Optimization notes: a minibinder against Thalassobacter invasion protein B

The target is invasion protein B from Thalassobacter, and the binder is a 66-residue minibinder. The structures and outcomes on this page are all computed, so read every effect on binding as a model's prediction and not as a laboratory result.

Target sequence: MTRKIICSVLCVAFAQIASAQDTWVLSDDRTLIVENVEASKGWLELTTSQNCEALELRLWTEFPHSSVQGVTSGDAMDLVFLLADKQIASEGRLLELFQSEAANSDLVYIRLGFWEWDVSDYLPRFTEKSEFSLHVSKNGAVTSSTWPVANLGDGIELLKRSCDALHEDTLL
Starting design: MIRVGDEVFELLEAEREDGYIIFRFRWRGELYYLKVQSKSPISERSLRLVHRFFLRRGPSYLEKER

The two are predicted to dock like this:
């Protein structure tokens, strides 16, 4: 009896470990998504531009409320991208800020967009088997999050094919 | 209308107040609002954005009106 229960727990644990590994997944709305294992670190969304030539990245994450007081949509926030010991400094922009006094929290949820992700410029950097980190900073606060690269290259190819298929229907 | 599992959030109105969009919902018979700082115009895209947020964070950012 106990051996069968232990086996069932192990089988569930193996399935959970396999399911808990973050991978990029294509959603129904042509968006490649990866969720962080830590809910406070949020999720990333990757999609193509309208002309299929660029990738657009959006970060959803918690951030200290005091550090974005006076920051409005469109304002810059500093971003550092770290992959395999390389650091790429970039500029993100605050897109949306979600605040609730009912949560009674010093934290807000933000949606941050950045535009330096171009399909041709960034695809080779995601063919390596590694993790990458994002450091977001504003007004003295720094948050960091780590993201997998698993399925990212294949996911980008799927995004490109989906976008190209739509353009085939609109060729003059 | 936003659905998260068995929960239904009925959009009653959305309006802009300065740099914010105020979304008003009925949920479980009560009135709530969500305040979002955004420069984007109010549209179906705005509601889809709120839907994505609810799917992953739930309704914890809703404030009760009464």
């Amino acid at each position: 009896m106990t051996r069968k229960i232990i086996c069932s727990v192990l089988c569930v644990a193996f399935a959970q470990i396999a399911s808990a590994q973050d991978t990029w997944v294509l959603s129904d709305d042509r968006t490649l998504i990866v969720e962080n294992v830590e809910a406070s670190k949020g999720w990333l969304e990757l999609t193509t531009s309208q002309n299929c030539e660029a990738l657009e990245l959006r970060l959803w994450t918690e951030f200290p409320h005091s550090s974005v007081q006076g920051v409005t949509s469109g304002d810059a926030m500093d971003l550092v991208f770290l992959l395999a010991d390389k650091q790429i400094a970039s500029e993100g922009r605050l897109l949306e800020l979600f605040q609730s006094e009912a949560a009674n929290s010093d934290l807000v949820y933000i949606r941050l967009g950045f535009w330096e992700w171009d399909v041709s410029d960034y695809l080779p950097r995601f063919t390596e088997k590694s993790e990458f980190s994002l450091h977001v900073s504003k007004n003295g606060a720094v948050t960091s999050s780590t993201w997998p690269v698993a399925n990212l290259g294949d996911g980008i190819e799927l995004l490109k094919r989906s976008c190209d298929a739509l353009h085939e229907d609109t060729l003059l | 209308m936003i659905r998260v599992g068995d929960e239904v959030f009925e959009l009653l109105e959305a309006e802009r107040e300065d740099g914010y969009i105020i979304f008003r919902f009925r949920w479980r018979g009560e009135l709530y609002y969500l305040k979002v700082q955004s420069k984007s115009p109010i549209s179906e895209r705005s509601l889809r954005l709120v839907h994505r947020f609810f799917l992953r964070r739930g309704p914890s950012y809703l404030e009760k009106e009464r």

The starting design meets the target with three parts: a strand, a helix and the loop after the helix. On the strand, binder Q37 pairs backbone to backbone with target L97, while its side chain H-bonds to the backbone of V71. L34 and V36 lie against target F98, and K39 reaches S73. The helix crosses a patch containing target W43, W60 and Y109. There, L49 and F53 make nonpolar contacts, R52 and R56 form salt bridges with acidic residues, and R57 pairs with E62. In the loop, Y61 covers F98, Q99 and S100, and E63 bonds around S100 to A102. One spot looks awkward: binder R45 sits near target R111, positive beside positive.

Each mutant below is built from the working design, which is the best design so far. Its edits are carried forward only if it is predicted to improve on that design.

The first edit is L49I, on the helix. L49 lies against target W60 and R111. The predicted affinity call for L49I is improved relative to the working design. I49 keeps both contacts and adds one with E96. Leucine and isoleucine are equally large and equally nonpolar, so the gain probably comes from the different branching of the side chain. I49 joins the working design.

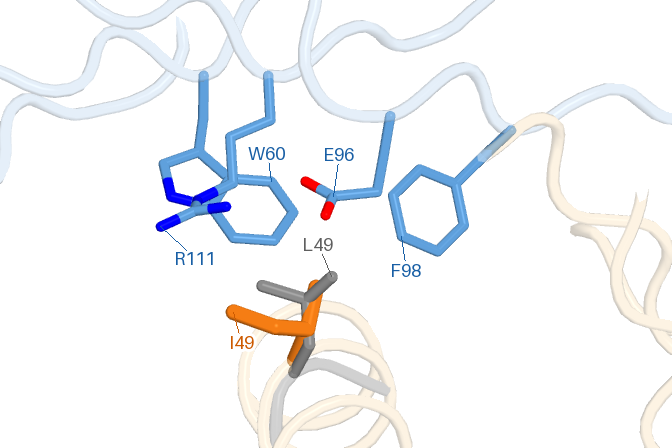
Close-up of L49I with target W60, E96, F98 and R111; the old side chain is gray, the new one orange and the target's residues blue. Only one of the repeated predictions is pictured each time, with dashes for its possible hydrogen bonds; the text counts only contacts that most of the models share.

Q37Y changes the middle of the binder's strand. The Q37 side chain H-bonds to the backbone of target V71 and S73 and touches T72, while its own backbone pairs with L97. The Q37Y mutant is predicted to lose a great deal of affinity for the target. The model gives no reliable placement for Y37, so its contacts can't be read. A likely reason is that tyrosine is bulkier and lacks the amide that glutamine uses here.

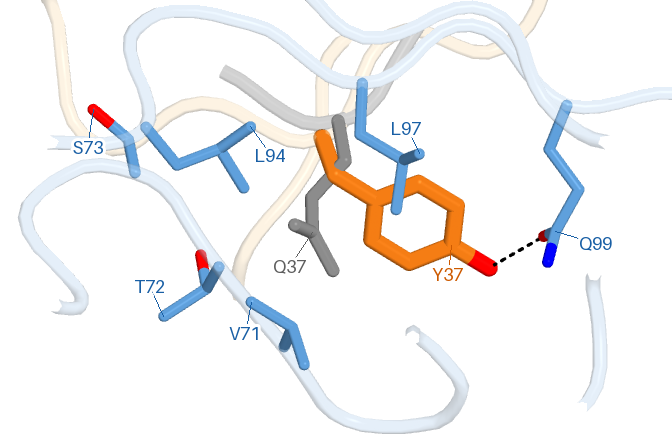
Close-up of Q37Y with target V71, T72, S73, L94, L97 and Q99.

F53L is an edit in the middle of the helix. F53 sits among target W60, F98 and Y109, an aromatic cluster. For the F53L mutant, the interface with the target is predicted to bind far worse. L53 has no trustworthy position in the model. Leucine is nonpolar too, but it is smaller and has no ring, which probably leaves this cluster poorly filled.

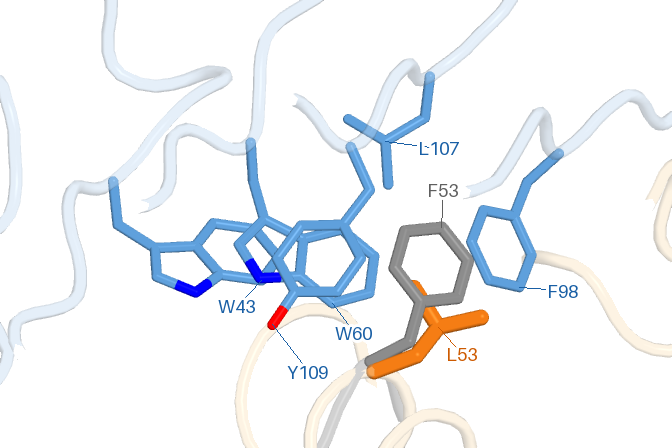
Close-up of F53L with target W43, W60, F98, L107 and Y109.

The next mutant combines R56Y on the helix with E63V in the loop. R56 forms a salt bridge with target E35 and touches I33 and W43. E63 H-bonds to S100 and to the backbone of E101 and A102. Predicted affinity annotation (R56Y, E63V): improvement over the working design. Y56 now lies against W43, E45 and W60 and H-bonds to E45, while V63 keeps only a contact with E101. Elsewhere, Q37 gains a contact with L97 and I49 loses W60. The aromatic ring beside two tryptophans may explain the gain, but the edits came together and the credit can't be divided. Both are carried forward.

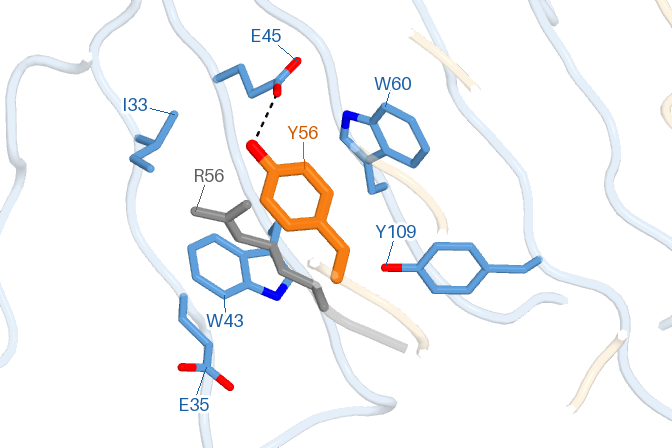
Close-up of R56Y with target I33, E35, W43, E45, W60 and Y109.

I49L and Y61A are tried together. I49 now touches target E96 and R111, and Y61 covers F98, Q99, S100 and Y109. The predicted affinity call for this pair is strongly weakened relative to the working design. Neither new side chain is placed with confidence. Alanine is far too small to cover what Y61 covers, which may be the larger loss, but I49L also undoes an earlier gain and the two effects can't be separated.

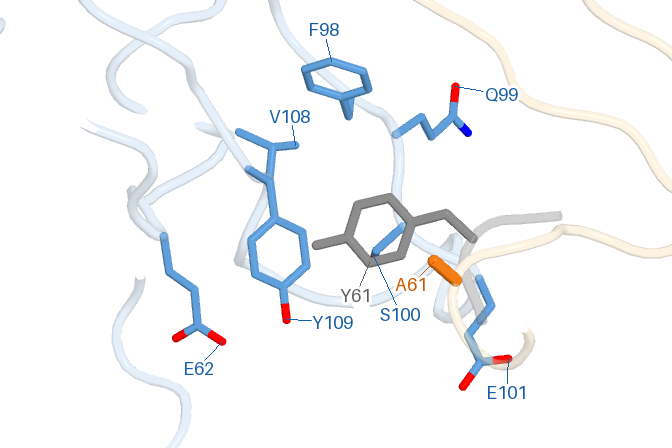
Close-up of Y61A with target E62, F98, Q99, S100, E101, V108 and Y109.

K35E reverses a charge on the binder's strand. K35 forms a salt bridge with target E101. The K35E mutant is predicted to lose much of its affinity for the target. The model doesn't settle on a pose for E35, but the charge argument is simple: glutamate would put a negative group where the partner is already negative, so attraction likely turns into repulsion.

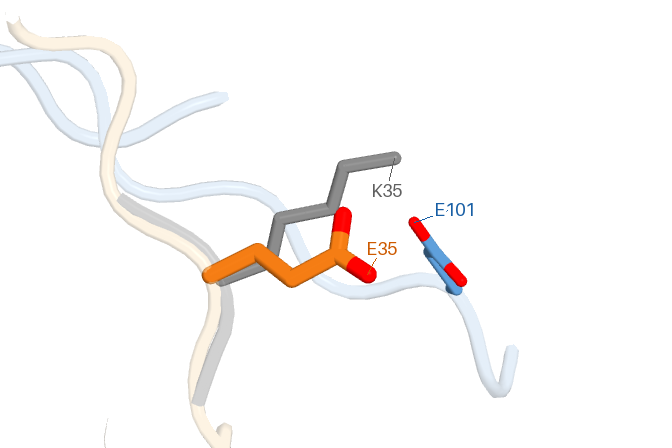
Close-up of K35E, with the mutant laid onto the earlier design's pose, and target E101.

Y56R and Y61F come as a pair. Y56 touches target W43, E45 and W60 and H-bonds to E45; Y61 lies over F98, Q99, S100 and Y109. For this mutant, the interface with the target is predicted to bind far worse. Neither replacement gets a dependable pose. Y56R restores the starting residue and gives up the aromatic ring next to the tryptophans, a plausible cause. Y61F removes only a hydroxyl, and its share of the loss is unknown.

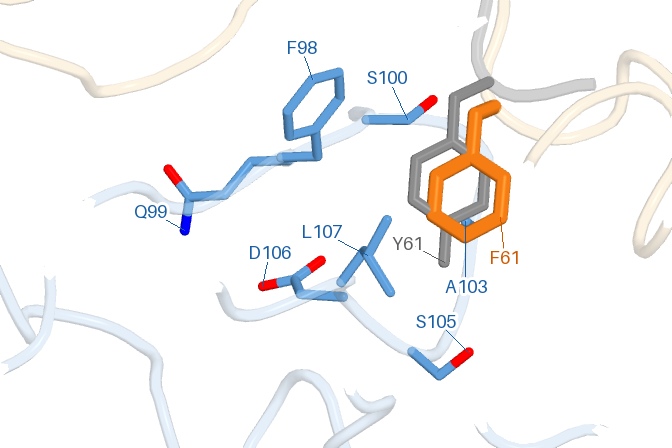
Close-up of Y61F with target F98, Q99, S100, A103, S105, D106 and L107.

I49S and Y56F are both helix edits. I49 contacts target E96 and R111, and Y56 contacts W43, E45 and W60, with its H-bond to E45. Predicted affinity annotation (I49S, Y56F): a steep decline from the working design. The binder shifts on the target. S49 touches only W60, F56 moves to K41, E62 and L107, and both F53 and R57 lose Y109. Serine is small and polar where isoleucine was greasy, and phenylalanine can't make the H-bond to E45; either could contribute.

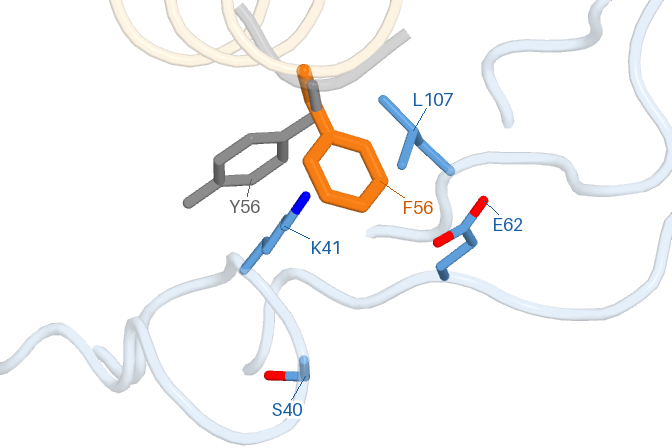
Close-up of Y56F, with the old binder laid onto the new pose, and target S40, K41, E62 and L107.

K39R and R57E are made together. K39 rests against target S73, and R57 forms a salt bridge with E62 while touching K41 and Y109. The predicted affinity call for the pair is far weaker than the working design. No firm contacts can be read for either new residue. K39R keeps its positive charge, whereas R57E sets glutamate near glutamate, so R57E is the likelier source of the loss, though the pair doesn't prove it.

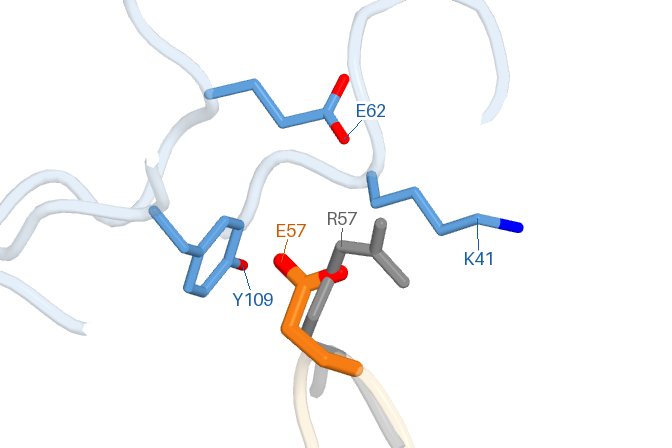
Close-up of R57E, with the mutant laid onto the earlier design's pose, and target K41, E62 and Y109.

Y56S is a single edit. Y56 has its ring against target W43 and W60 and its H-bond to E45. The Y56S mutant is predicted to lose affinity for the target by a wide margin. S56 is placed, with H-bonds and contacts to W43 and Y109, but it no longer reaches E45 or W60. I49 picks up W60 and R57 gains a contact with E62, which doesn't compensate. Serine is probably just too small to replace the ring.

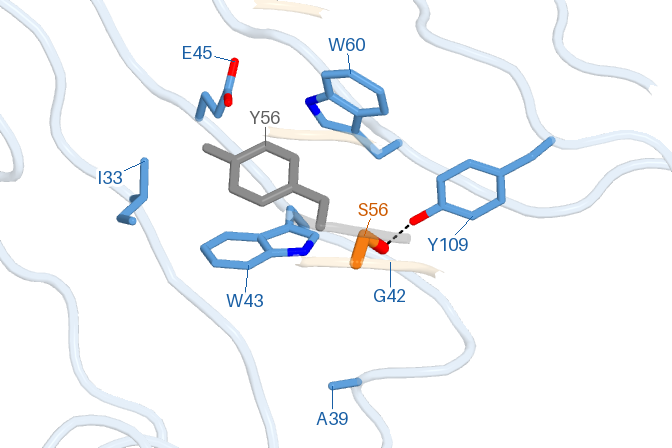
Close-up of Y56S with target I33, A39, G42, W43, E45, W60 and Y109.

R45K is combined with F53L. R45 sits near target R111, an unfavorable pairing of like charges, and F53 fills the space among W60, F98 and Y109. For this mutant, the interface with the target is predicted to bind far worse. K45 ends up near another positive residue, target R58. L53 keeps W60 and F98 but loses Y109. Q37 also loses its H-bond to the S73 backbone, while S38 gains one to E96. The smaller, ringless side chain at 53 is a likely contributor, in line with F53L on its own.

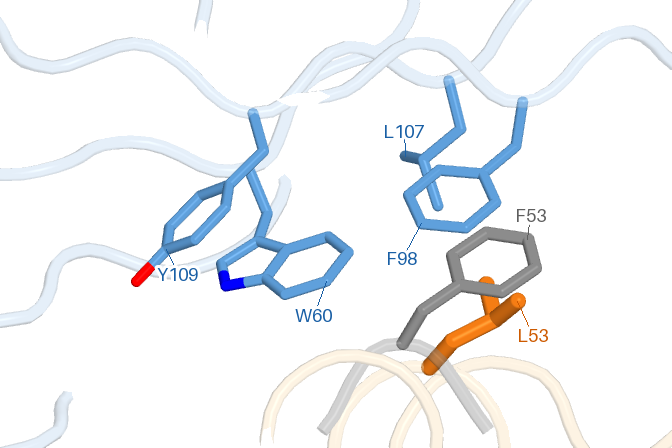
Close-up of F53L with target W60, F98, L107 and Y109.

S38D and Y56E are tried as a pair. S38 has only marginal contact with target S73, L95 and E96, while Y56 holds W43, E45 and W60. Predicted affinity annotation (S38D, Y56E): a large decline from the working design. The model is unsure where either new side chain goes. Both edits add negative charge close to target glutamates, E96 for one and E45 for the other, so repulsion is a reasonable guess.

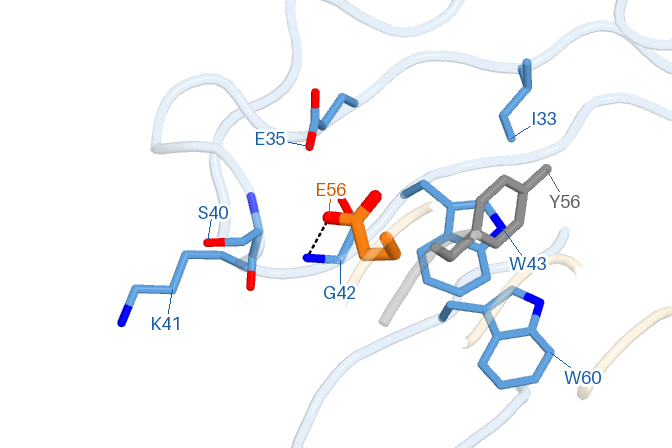
Close-up of Y56E with target I33, E35, S40, K41, G42, W43 and W60.

Y56R returns, this time with S60D. Y56 has the same contacts as before, with W43, E45 and W60, and S60 only grazes target S100. The predicted affinity call for this mutant is much weakened relative to the working design. The poses of R56 and D60 are too uncertain to interpret. Arginine could still attract E45, so charge alone doesn't seem to replace the tyrosine, although S60D may also play a part.

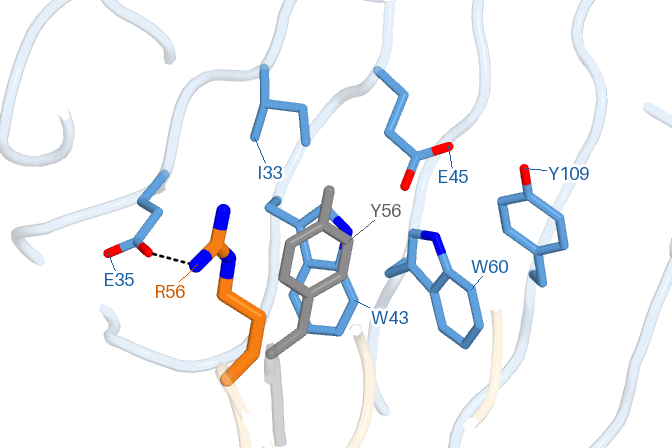
Close-up of Y56R with target I33, E35, W43, E45, W60 and Y109.

Y56F is now tested alone. It keeps the ring that lies near target W43 and W60 and removes the hydroxyl, and with it the H-bond to E45. The Y56F mutant is predicted to lose affinity for the target, again by a large amount. F56 has no confident placement. Since the hydroxyl is the only difference, the lost H-bond to E45 is the natural suspect.

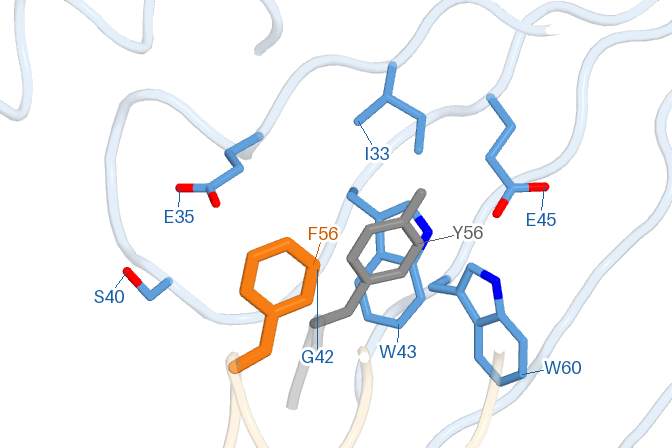
Close-up of Y56F with target I33, E35, S40, G42, W43, E45 and W60.

R45F and Y56L come together. R45 is the residue near target R111, and Y56 is the one between W43, E45 and W60. For this mutant, the interface with the target is predicted to bind far worse. F45 has only a faint contact with R111, so removing the like charge brings no visible benefit. L56 touches G42, W43, W60 and Y109, but not E45. Leucine is nonpolar but has neither ring nor hydroxyl, which probably matters here.

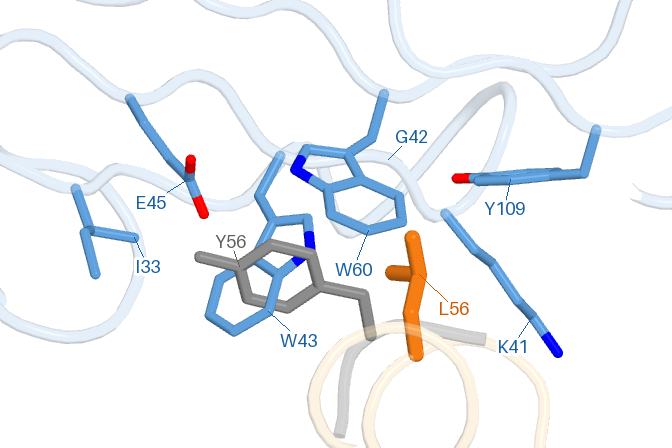
Close-up of Y56L with target I33, K41, G42, W43, E45, W60 and Y109.

R52H changes another helix position. R52 forms a salt bridge with target E45 and lies against W60. Predicted affinity annotation (R52H): a marked decline from the working design. H52 H-bonds to E45 but loses W60, and Y56 loses its own contacts with E45. Histidine is smaller than arginine and mostly uncharged at neutral pH, so it likely makes a weaker partner for a glutamate.

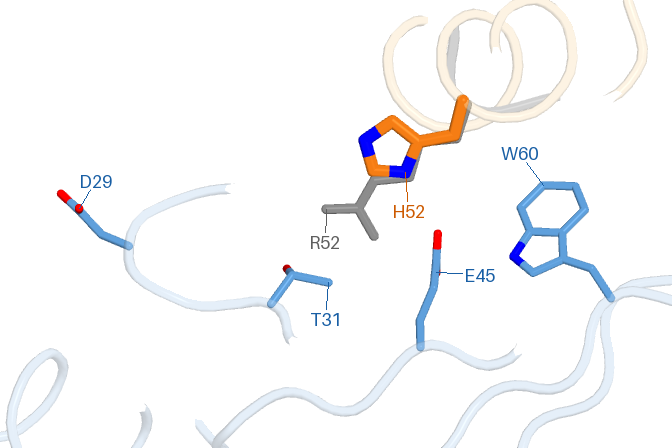
Close-up of R52H with target D29, T31, E45 and W60.

Y61M tests the loop tyrosine alone. Y61 covers target F98, Q99, S100 and Y109. The predicted affinity call for Y61M is far below the working design. M61 can't be placed reliably. Methionine is long and nonpolar, but it has no aromatic ring and no hydroxyl, and one or both seem to be needed here.

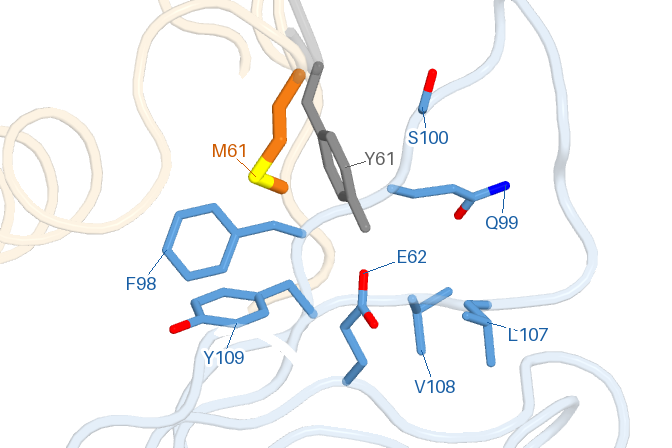
Close-up of Y61M, with the mutant laid onto the earlier design's pose, and target E62, F98, Q99, S100, L107, V108 and Y109.

F53H keeps an aromatic ring at the center of the helix but makes it polar. F53 touches target W60, F98 and Y109. The F53H mutant is predicted to lose affinity for the target, and heavily. No dependable contacts can be read for H53. Histidine's smaller, polar ring is probably a poor match for this largely nonpolar pocket.

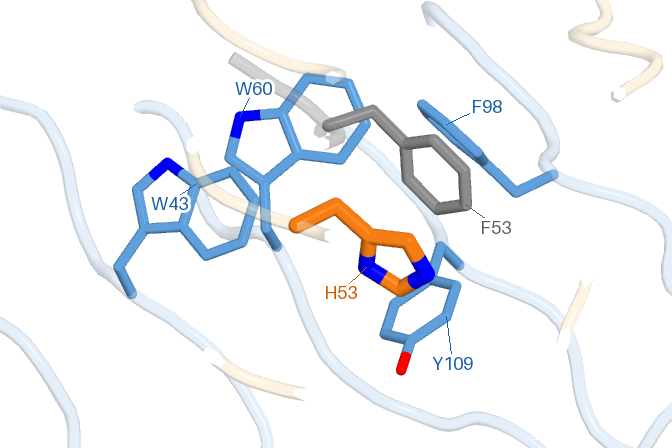
Close-up of F53H with target W43, W60, F98 and Y109.

F53M and R57E are combined. F53 has its place among target W60, F98 and Y109, and R57 has its salt bridge with E62 and its contacts with K41 and Y109. For this mutant, the interface with the target is predicted to bind far worse. Neither new residue is modelled with confidence. Methionine lacks the ring and glutamate would face E62 with the same charge, so both may hurt, in unknown proportion.

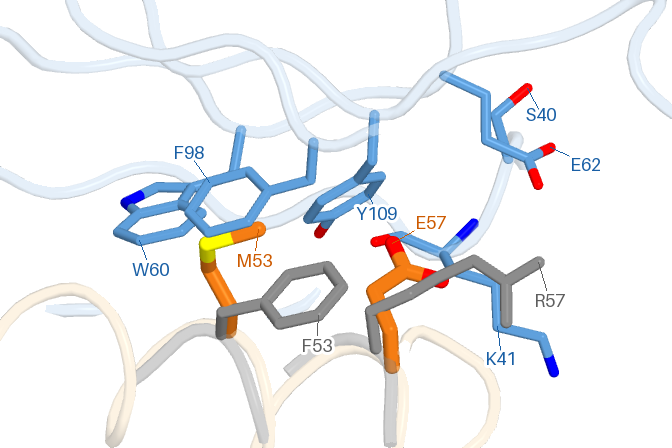
Close-up of F53M and R57E, with the mutant laid onto the earlier design's pose, and target S40, K41, W60, E62, F98 and Y109.

The best design overall is the working design as it now stands, the start plus L49I, R56Y and E63V. It is predicted to bind better than the start, and its modelled interface is confident.

Final design: MIRVGDEVFELLEAEREDGYIIFRFRWRGELYYLKVQSKSPISERSLRIVHRFFLYRGPSYLVKER

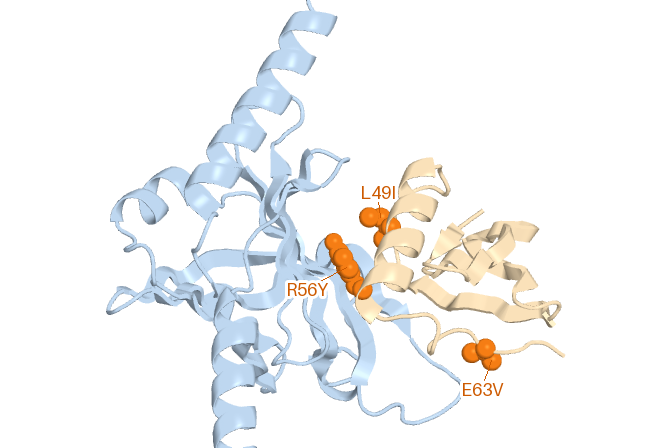
The whole final complex, with the target in pale blue, the binder in pale orange and the side chains that differ from the start as orange spheres.

What the predictions favor on this target is a helix that puts aromatic residues against W43, W60, F98 and Y109 and positive charges beside its glutamates. Position 53 wants phenylalanine: leucine and histidine each fail alone, and methionine fails in a pair. Position 56 wants tyrosine, with both its ring and its hydroxyl, since phenylalanine and serine each fail alone; leucine, arginine and glutamate fail only in pairs. Position 52 wants arginine for E45, and position 35 wants a positive residue for E101. Position 57 probably wants one too, for E62, though R57E was never tested alone. On the strand, Q37 is best kept for its H-bonds to the target's backbone. In the loop, position 61 favors tyrosine over methionine; alanine and phenylalanine also do badly there, but only alongside other edits. Position 49 favors isoleucine over leucine, and serine looks poor, again only in a pair. V63 is part of the best design, but its own contribution is unresolved, as is the value of relieving the clash of charges between R45 and R111. The things to avoid are negative charge facing E62 or E101, and small or ringless side chains at 53 and 56.